# Reading the interface of a helical minibinder

The target was a GTP-dependent dephospho-CoA kinase from a Candidatus Bathyarchaeota archaeon, possibly a single domain of it.

Target sequence: MFRWRNPCKRGLVENLKVRRLPENLRGKLKKPFGLLLKGLEEALKLIEEERPPAIITVGDRTSRDFAQAGVKVKLFVLDGKVERRVFQPFELPSAKVLKVKNPAGTISMEALNKIKEALEAPEITVLMVEGEEDLLTLPAVAFAPEGALVFYGQPGEGLVAVKVNGEKRAKALSLMESMPEGELEDA

Starting 68-residue minibinder: QQSPEEVARRLERMARYHERNVRFMLRELGKAIRRGDFEIARAVVRLMARNMRETVAEFERVLEEARQ

Predicted starting complex, target first:
């Protein structure tokens, strides 16, 4: 359970540093950040055509579909519900598992740093998120190598592919920088 | 350093994962063919081939690590 902590100082509770999604940015995030695809089949075609140096998936369904297809995903970003039985056939024999807290409507500094670590590491990583993972698409795009593909589900729209380039990276960084910093009490 | 038993278990998990992926992709290939979507079918076959090569390379890396 996470609680907002405005400038009131306590000193006795460990705090989680975050960037919060302000109301005025919600509209910008309703638009797909990349190419809207009809489904997994178009994603498979895109991967074969682009031959990306890395593939990142954000979201439970996206991650599961890609793992089932044997796509060599560098980084899976999943919420904590992936620990449920539904994802057991999804075992990855060589994957490193990391866990982070990422409260709803935020990008936590912990999650951001683990994404950077995972993208630099040689191993495949499964990042298990306690909270919500959807905003973590932004740091995934910001820190992925040039030419990487980041896949995520856009609510009400479908599967989106972001081809990482200078423009997309700069836009992801700009969006994150416009999210006010804050701290949450980890209760 | 991994023991021979740990290496064997790792390779067995990798093989089971690959087997599941192949079955899934064969179903996707069949669906694409029945729809007449041969552009997708071709992409699926090419991706399967690449996945196989990468899987073999990963097996070789595991074996090389075990020799050292």
């Amino acid at each position: 359970m996470f609680r907002w902590r405005n400038p009131c100082k306590r000193g006795l509770v460990e705090n989680l540093k975050v960037r919060r999604l302000p109301e005025n940015l919600r509209g910008k995030l309703k638009k797909p950040f990349g190419l809207l695809l009809k489904g997994l089949e178009e994603a498979l075609k895109l991967i074969e055509e682009e031959r990306p140096p890395a593939i990142i998936t954000v979201g439970d369904r996206t991650s599961r579909d890609f793992a089932q297809a044997g796509v060599k995903v560098k980084l899976f970003v999943l919420d904590g519900k992936v620990e449920r039985r539904v994802f057991q056939p999804f075992e990855l024999p060589s994957a490193k598992v990391l866990k982070v807290k990422n409260p709803a409507g935020t990008i936590s500094m912990e999650a951001l740093n683990k994404i950077k670590e995972a993208l630099e590491a040689p191993e495949i990583t499964v990042l298990m998120v306690e909270g919500e993972e959807d905003l973590l698409t932004l740091p995934a795009v910001a820190f992925a190598p040039e030419g990487a593909l980041v896949f995520y589900g856009q609510p009400g729209e479908g599967l989106v592919a972001v081809k990482v380039n200078g423009e997309k990276r700069a836009k992801a960084l700009s969006l994150m920088e416009s999210m006010p910093e804050g701290e949450l009490e980890d209760a | 350093q991994q023991s021979p038993e740990e290496v064997a278990r790792r390779l067995e998990r990798m093989a089971r994962y690959h087997e599941r992926n192949v079955r899934f992709m064969l179903r996707e290939l069949g669906k694409a063919i029945r729809r007449g979507d041969f552009e997708i079918a071709r992409a699926v076959v090419r991706l399967m081939a690449r996945n196989m090569r990468e899987t073999v390379a990963e097996f070789e890396r595991v074996l090389e690590e075990a020799r050292q």

Every structure and binding outcome here came from computation, not measurement.

The binder lay against the target with two helices. In helix 1, Tyr17 and Asn21 hydrogen-bonded to the target backbone around Ala67 and Gln68, while Phe24 and Met25 covered the target's Leu40, Leu44 and Ala69. Helix 2 placed Leu47 against the target's Leu44, flanked by salt bridges from binder Glu39 and Arg50 to target Lys45 and Glu48.

Each round was compared with the reference, the best design up to that point.

## Round 1: R20M/R46H

R20M/R46H was predicted to be tolerated. In helix 1, Arg20 had only grazed the target, whereas methionine rested on its Gln68 and Phe90. In helix 2, His46 touched target Glu48 as arginine had. The added packing brought no clear benefit, and the reference stayed.

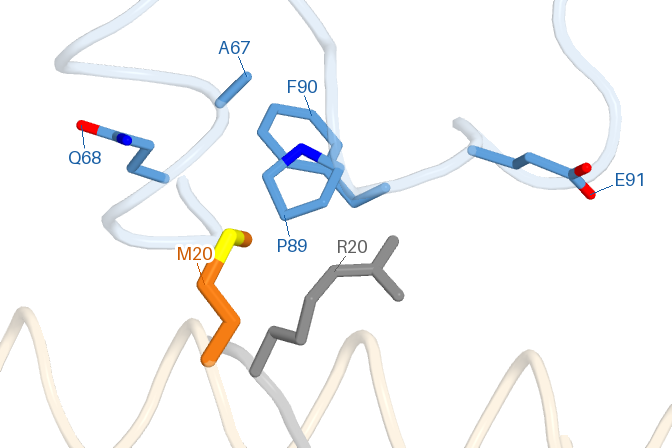
R20M near target Gln68, Phe90 and Glu91, with the old side chain gray, the new one orange and target residues blue. Throughout, dashed lines are the polar contacts of just the one model drawn; the text counts only contacts that most of the models share.

## Round 2: R13F/F24N

For R13F/F24N, the prediction was little change. Binder Arg13 had no stable partner, but Phe24 had covered target Leu40, Gln68 and Ala69. The variant could not be placed reliably, so this was weak evidence that the ring was dispensable. Neither substitution was kept.

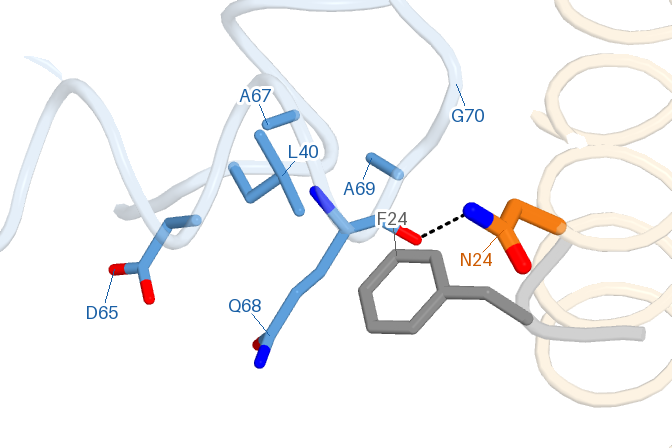
F24N beside target Leu40, Gln68 and Ala69.

## Round 3: L47K

L47K was predicted to be damaging and was dropped. The binder's leucine had touched target Leu44, and the lysine variant had no dependable pose. Putting a charge against this nonpolar surface was probably costly.

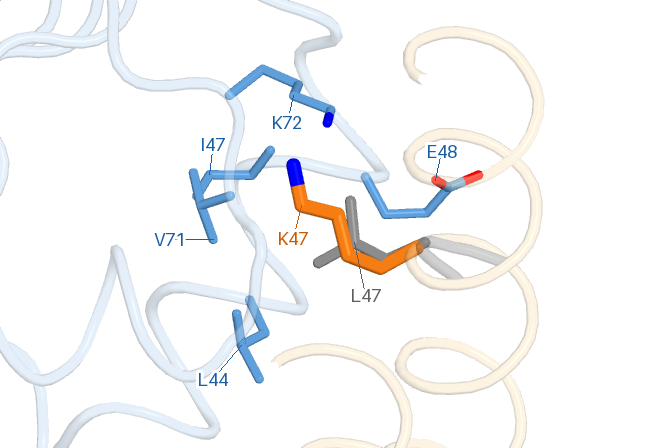
L47K overlaid on the earlier design's pose, near target Leu44, Ile47 and Val71.

## Round 4: N21I

The models marked N21I as damaging, leaving the reference unchanged. Binder Asn21 had hydrogen-bonded to the backbone of target Ala67 and Gln68. An isoleucine side chain cannot do this, a likely explanation, although the variant's placement was uncertain.

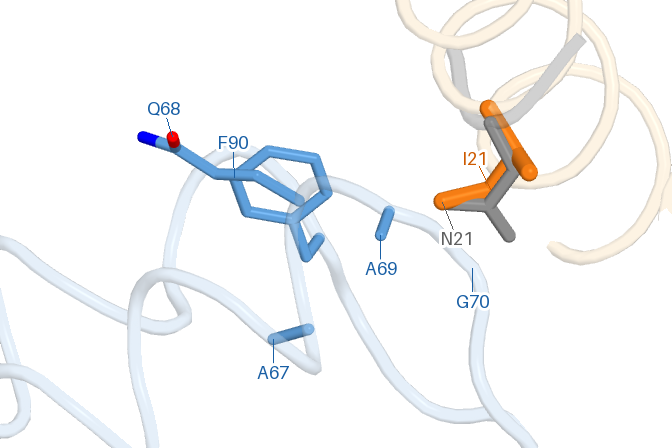
N21I beside target Ala67, Gln68, Ala69 and Gly70.

## Round 5: E39W/E54Q

E39W/E54Q was expected to be damaging and was discarded. In helix 2, Glu39 had paired with target Lys45, and Glu54 had touched target Lys72. Removing two negative charges near lysines, or adding tryptophan's bulk, may have hurt, but no trustworthy pose emerged to separate these explanations.

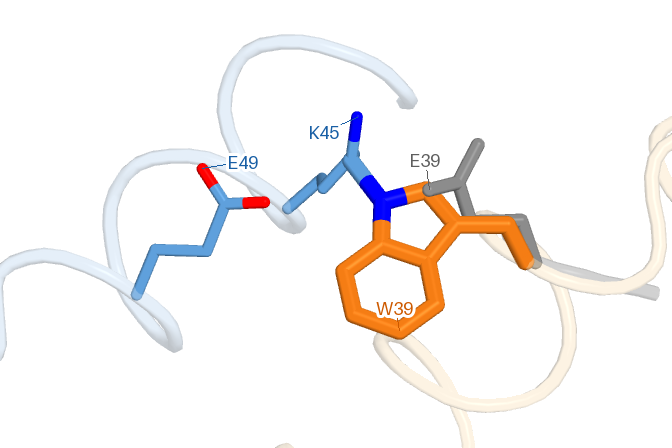
E39W near target Lys45 and Glu49.

## Round 6: L47F

L47F was predicted to be strongly advantageous and became the reference. Where the binder's leucine had reached only target Leu44, phenylalanine also reached Glu48 and Val71. The larger ring probably filled this mostly nonpolar patch better, outweighing a lost hydrogen bond between binder Asn51 and target Gly70.

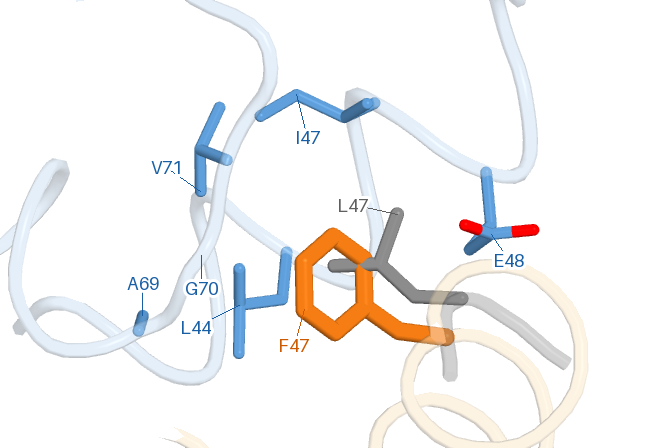
L47F among target Leu44, Ile47, Glu48 and Val71.

## Round 7: N51R

N51R appeared tolerated in the models. Binder Asn51 now barely reached the target, while arginine hydrogen-bonded to the backbone of target Gly70. It also brought a positive charge close to target Lys72, which lost its contact with binder Glu54. These effects may have cancelled, and asparagine was retained.

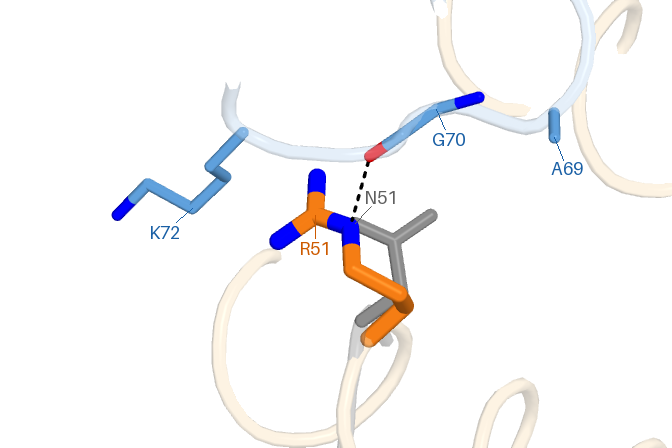
N51R beside target Ala69, Gly70 and Lys72.

## Round 8: I40T

I40T was predicted to be advantageous and joined Phe47 in the reference. In helix 2, isoleucine had lain against target Glu41, Glu42 and Lys45, whereas threonine touched only Glu41 and Lys45. A smaller, polar side chain plausibly suited these charged surroundings. Helix 1 contacts shifted too, with Phe24 reaching target Asp65 and Glu28 reaching target Glu41 and Leu44.

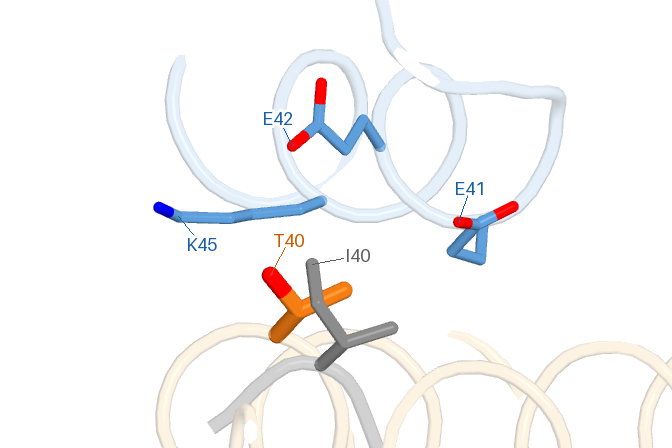
I40T facing target Glu41, Glu42 and Lys45.

## Round 9: R50N

The prediction for R50N was damaging, so arginine stayed. Binder Arg50 had formed a salt bridge with target Glu48, which asparagine reduced to a neutral hydrogen bond. The charge pair was apparently worth having, despite the like charge of target Arg51 nearby.

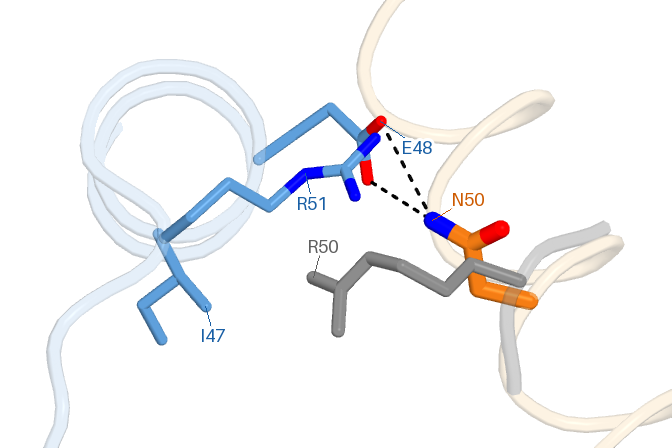
R50N near target Glu48 and Arg51.

## Round 10: E39K/E58L

E39K/E58L was predicted to be tolerated but was not adopted. Binder Glu39 and Glu58 lost their salt bridges to target Lys45 and Lys72, and the replacements made little contact. Exposed salt bridges often contribute little, and removing Glu39 may also have eased repulsion from target Glu49.

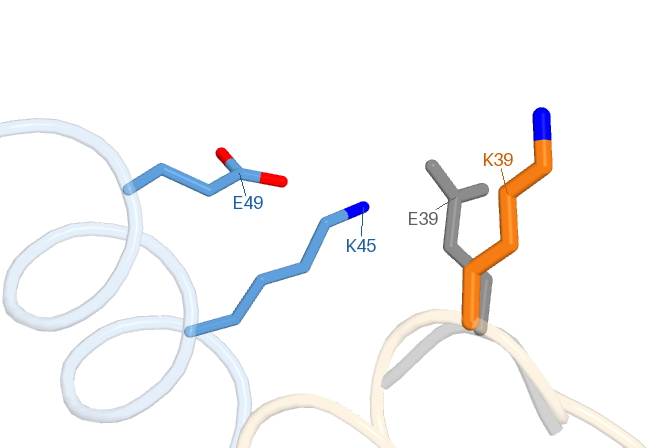
E39K near target Lys45 and Glu49.

## Round 11: E28L/F47I

Together, E28L/F47I were predicted to be damaging, and both were set aside. In helix 1, Glu28 had contacted target Leu40, Glu41 and Leu44, which leucine only brushed. In helix 2, replacing Phe47 with isoleucine kept the contact with target Leu44 but gave up target Ile47 and Val71. Losing the ring was a plausible cause, given round 6, though it was not isolated here.

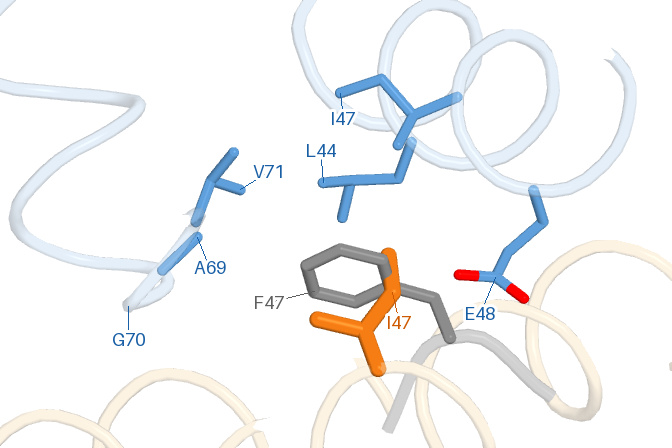
F47I among target Leu44, Ile47, Glu48 and Val71.

## Round 12: E28L/E54D

E28L/E54D came out as advantageous in the predictions and became the reference. With Phe47 present, binder Leu28 settled on target Leu40 and Leu44. The substitution also removed a negative charge beside target Glu41, which gained a salt bridge to binder Lys31. The shorter Asp54 kept the binder's contact with target Lys72. Better nonpolar packing and less repulsion could explain the gain, but neither substitution was tested alone.

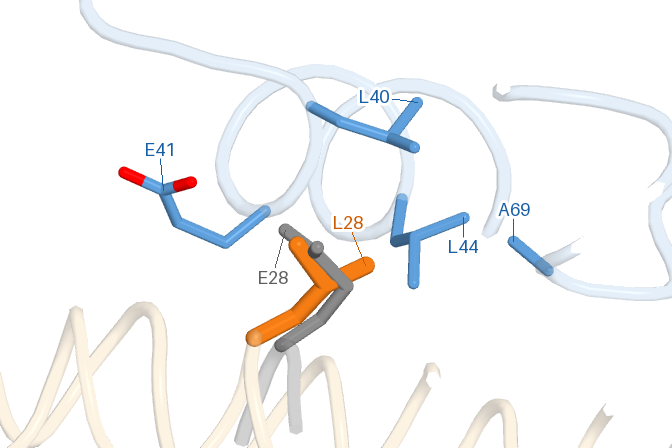
E28L beside target Leu40, Glu41 and Leu44.

## Round 13: T40I

Reversing round 8 with T40I was predicted to be severely damaging, so threonine remained. The binder's isoleucine touched target Glu41 and Glu42 instead of Glu41 and Lys45, and binder Leu28 lost target Leu44. Extra nonpolar bulk may have disturbed the seating of both helices.

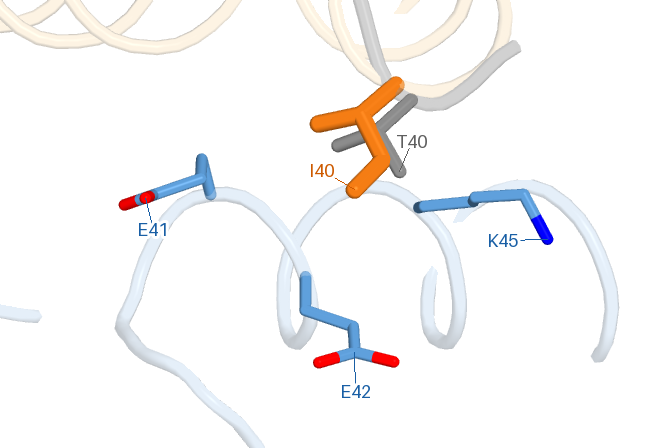
T40I facing target Glu41, Glu42 and Lys45.

## Round 14: N21Q

N21Q was computed to be tolerated and left the reference in place. Glutamine kept the binder's hydrogen bond to the backbone of target Gln68, while losing the packing on target Ala69 and Gly70. Set beside round 4, this suggested that the amide mattered more than side-chain length.

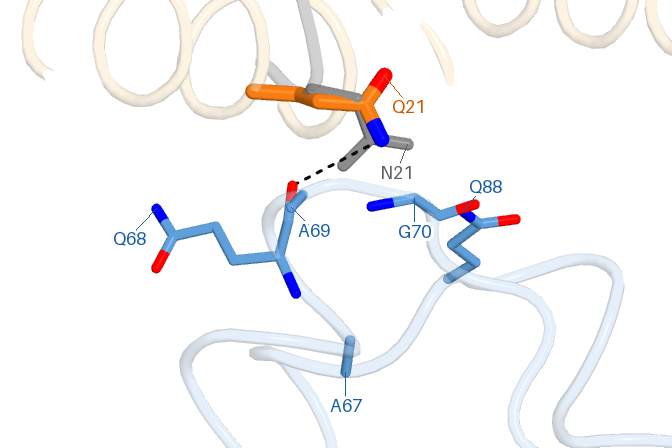
N21Q beside target Gln68, Ala69 and Gly70.

## Round 15: T40E/R50T

The models found T40E/R50T severely damaging, and it was rejected. Binder Glu40 put a negative charge against target Glu41, which lost its salt bridge to binder Lys31. Binder Thr50 offered target Glu48 only a hydrogen bond in place of arginine's salt bridge. Either substitution, or both, could have been responsible.

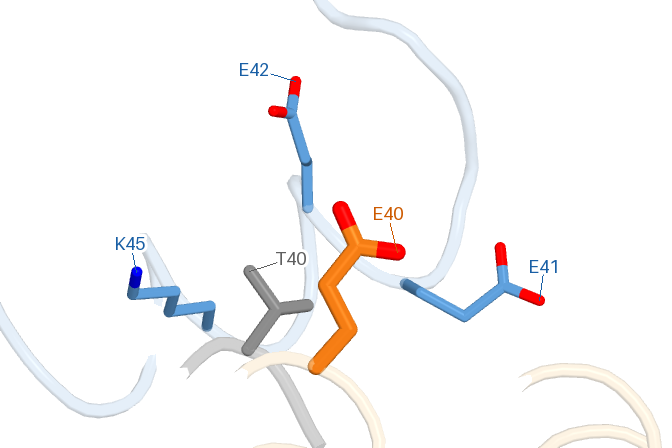
T40E facing target Glu41, Glu42 and Lys45.

## The final design

The best design came from round 12 and carried E28L/I40T/L47F/E54D. Its modelled interface was confident, and it was predicted to be far better than the start.

Final sequence: QQSPEEVARRLERMARYHERNVRFMLRLLGKAIRRGDFETARAVVRFMARNMRDTVAEFERVLEEARQ

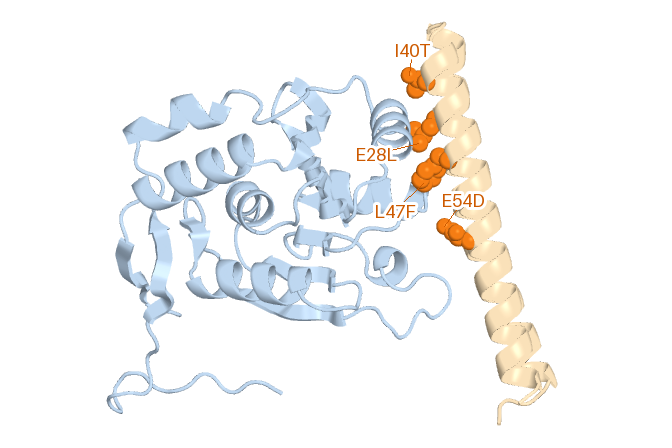
The final complex, with the target pale blue, the binder pale orange and side chains that differ from the start as orange spheres.

## What this target wants

The predictions favored nonpolar cover for target Leu40, Leu44, Ala69 and Val71. Phenylalanine at binder position 47 had the clearest support. Binder Phe24 and Leu28 completed that cover, although their individual contributions were not established.

Around this patch, the models preferred an amide at binder position 21 for the target backbone, a small polar threonine at 40 beside target Glu41 and Lys45, and arginine at 50 to pair with target Glu48. Binder positions 20, 39, 46, 51 and 58 appeared more permissive.

On the binder, the predictions argued against lysine at 47, isoleucine at 21 or 40, and a short neutral residue at 50. With less certainty, they also discouraged isoleucine at 47 and an acidic side chain facing the target's Glu41.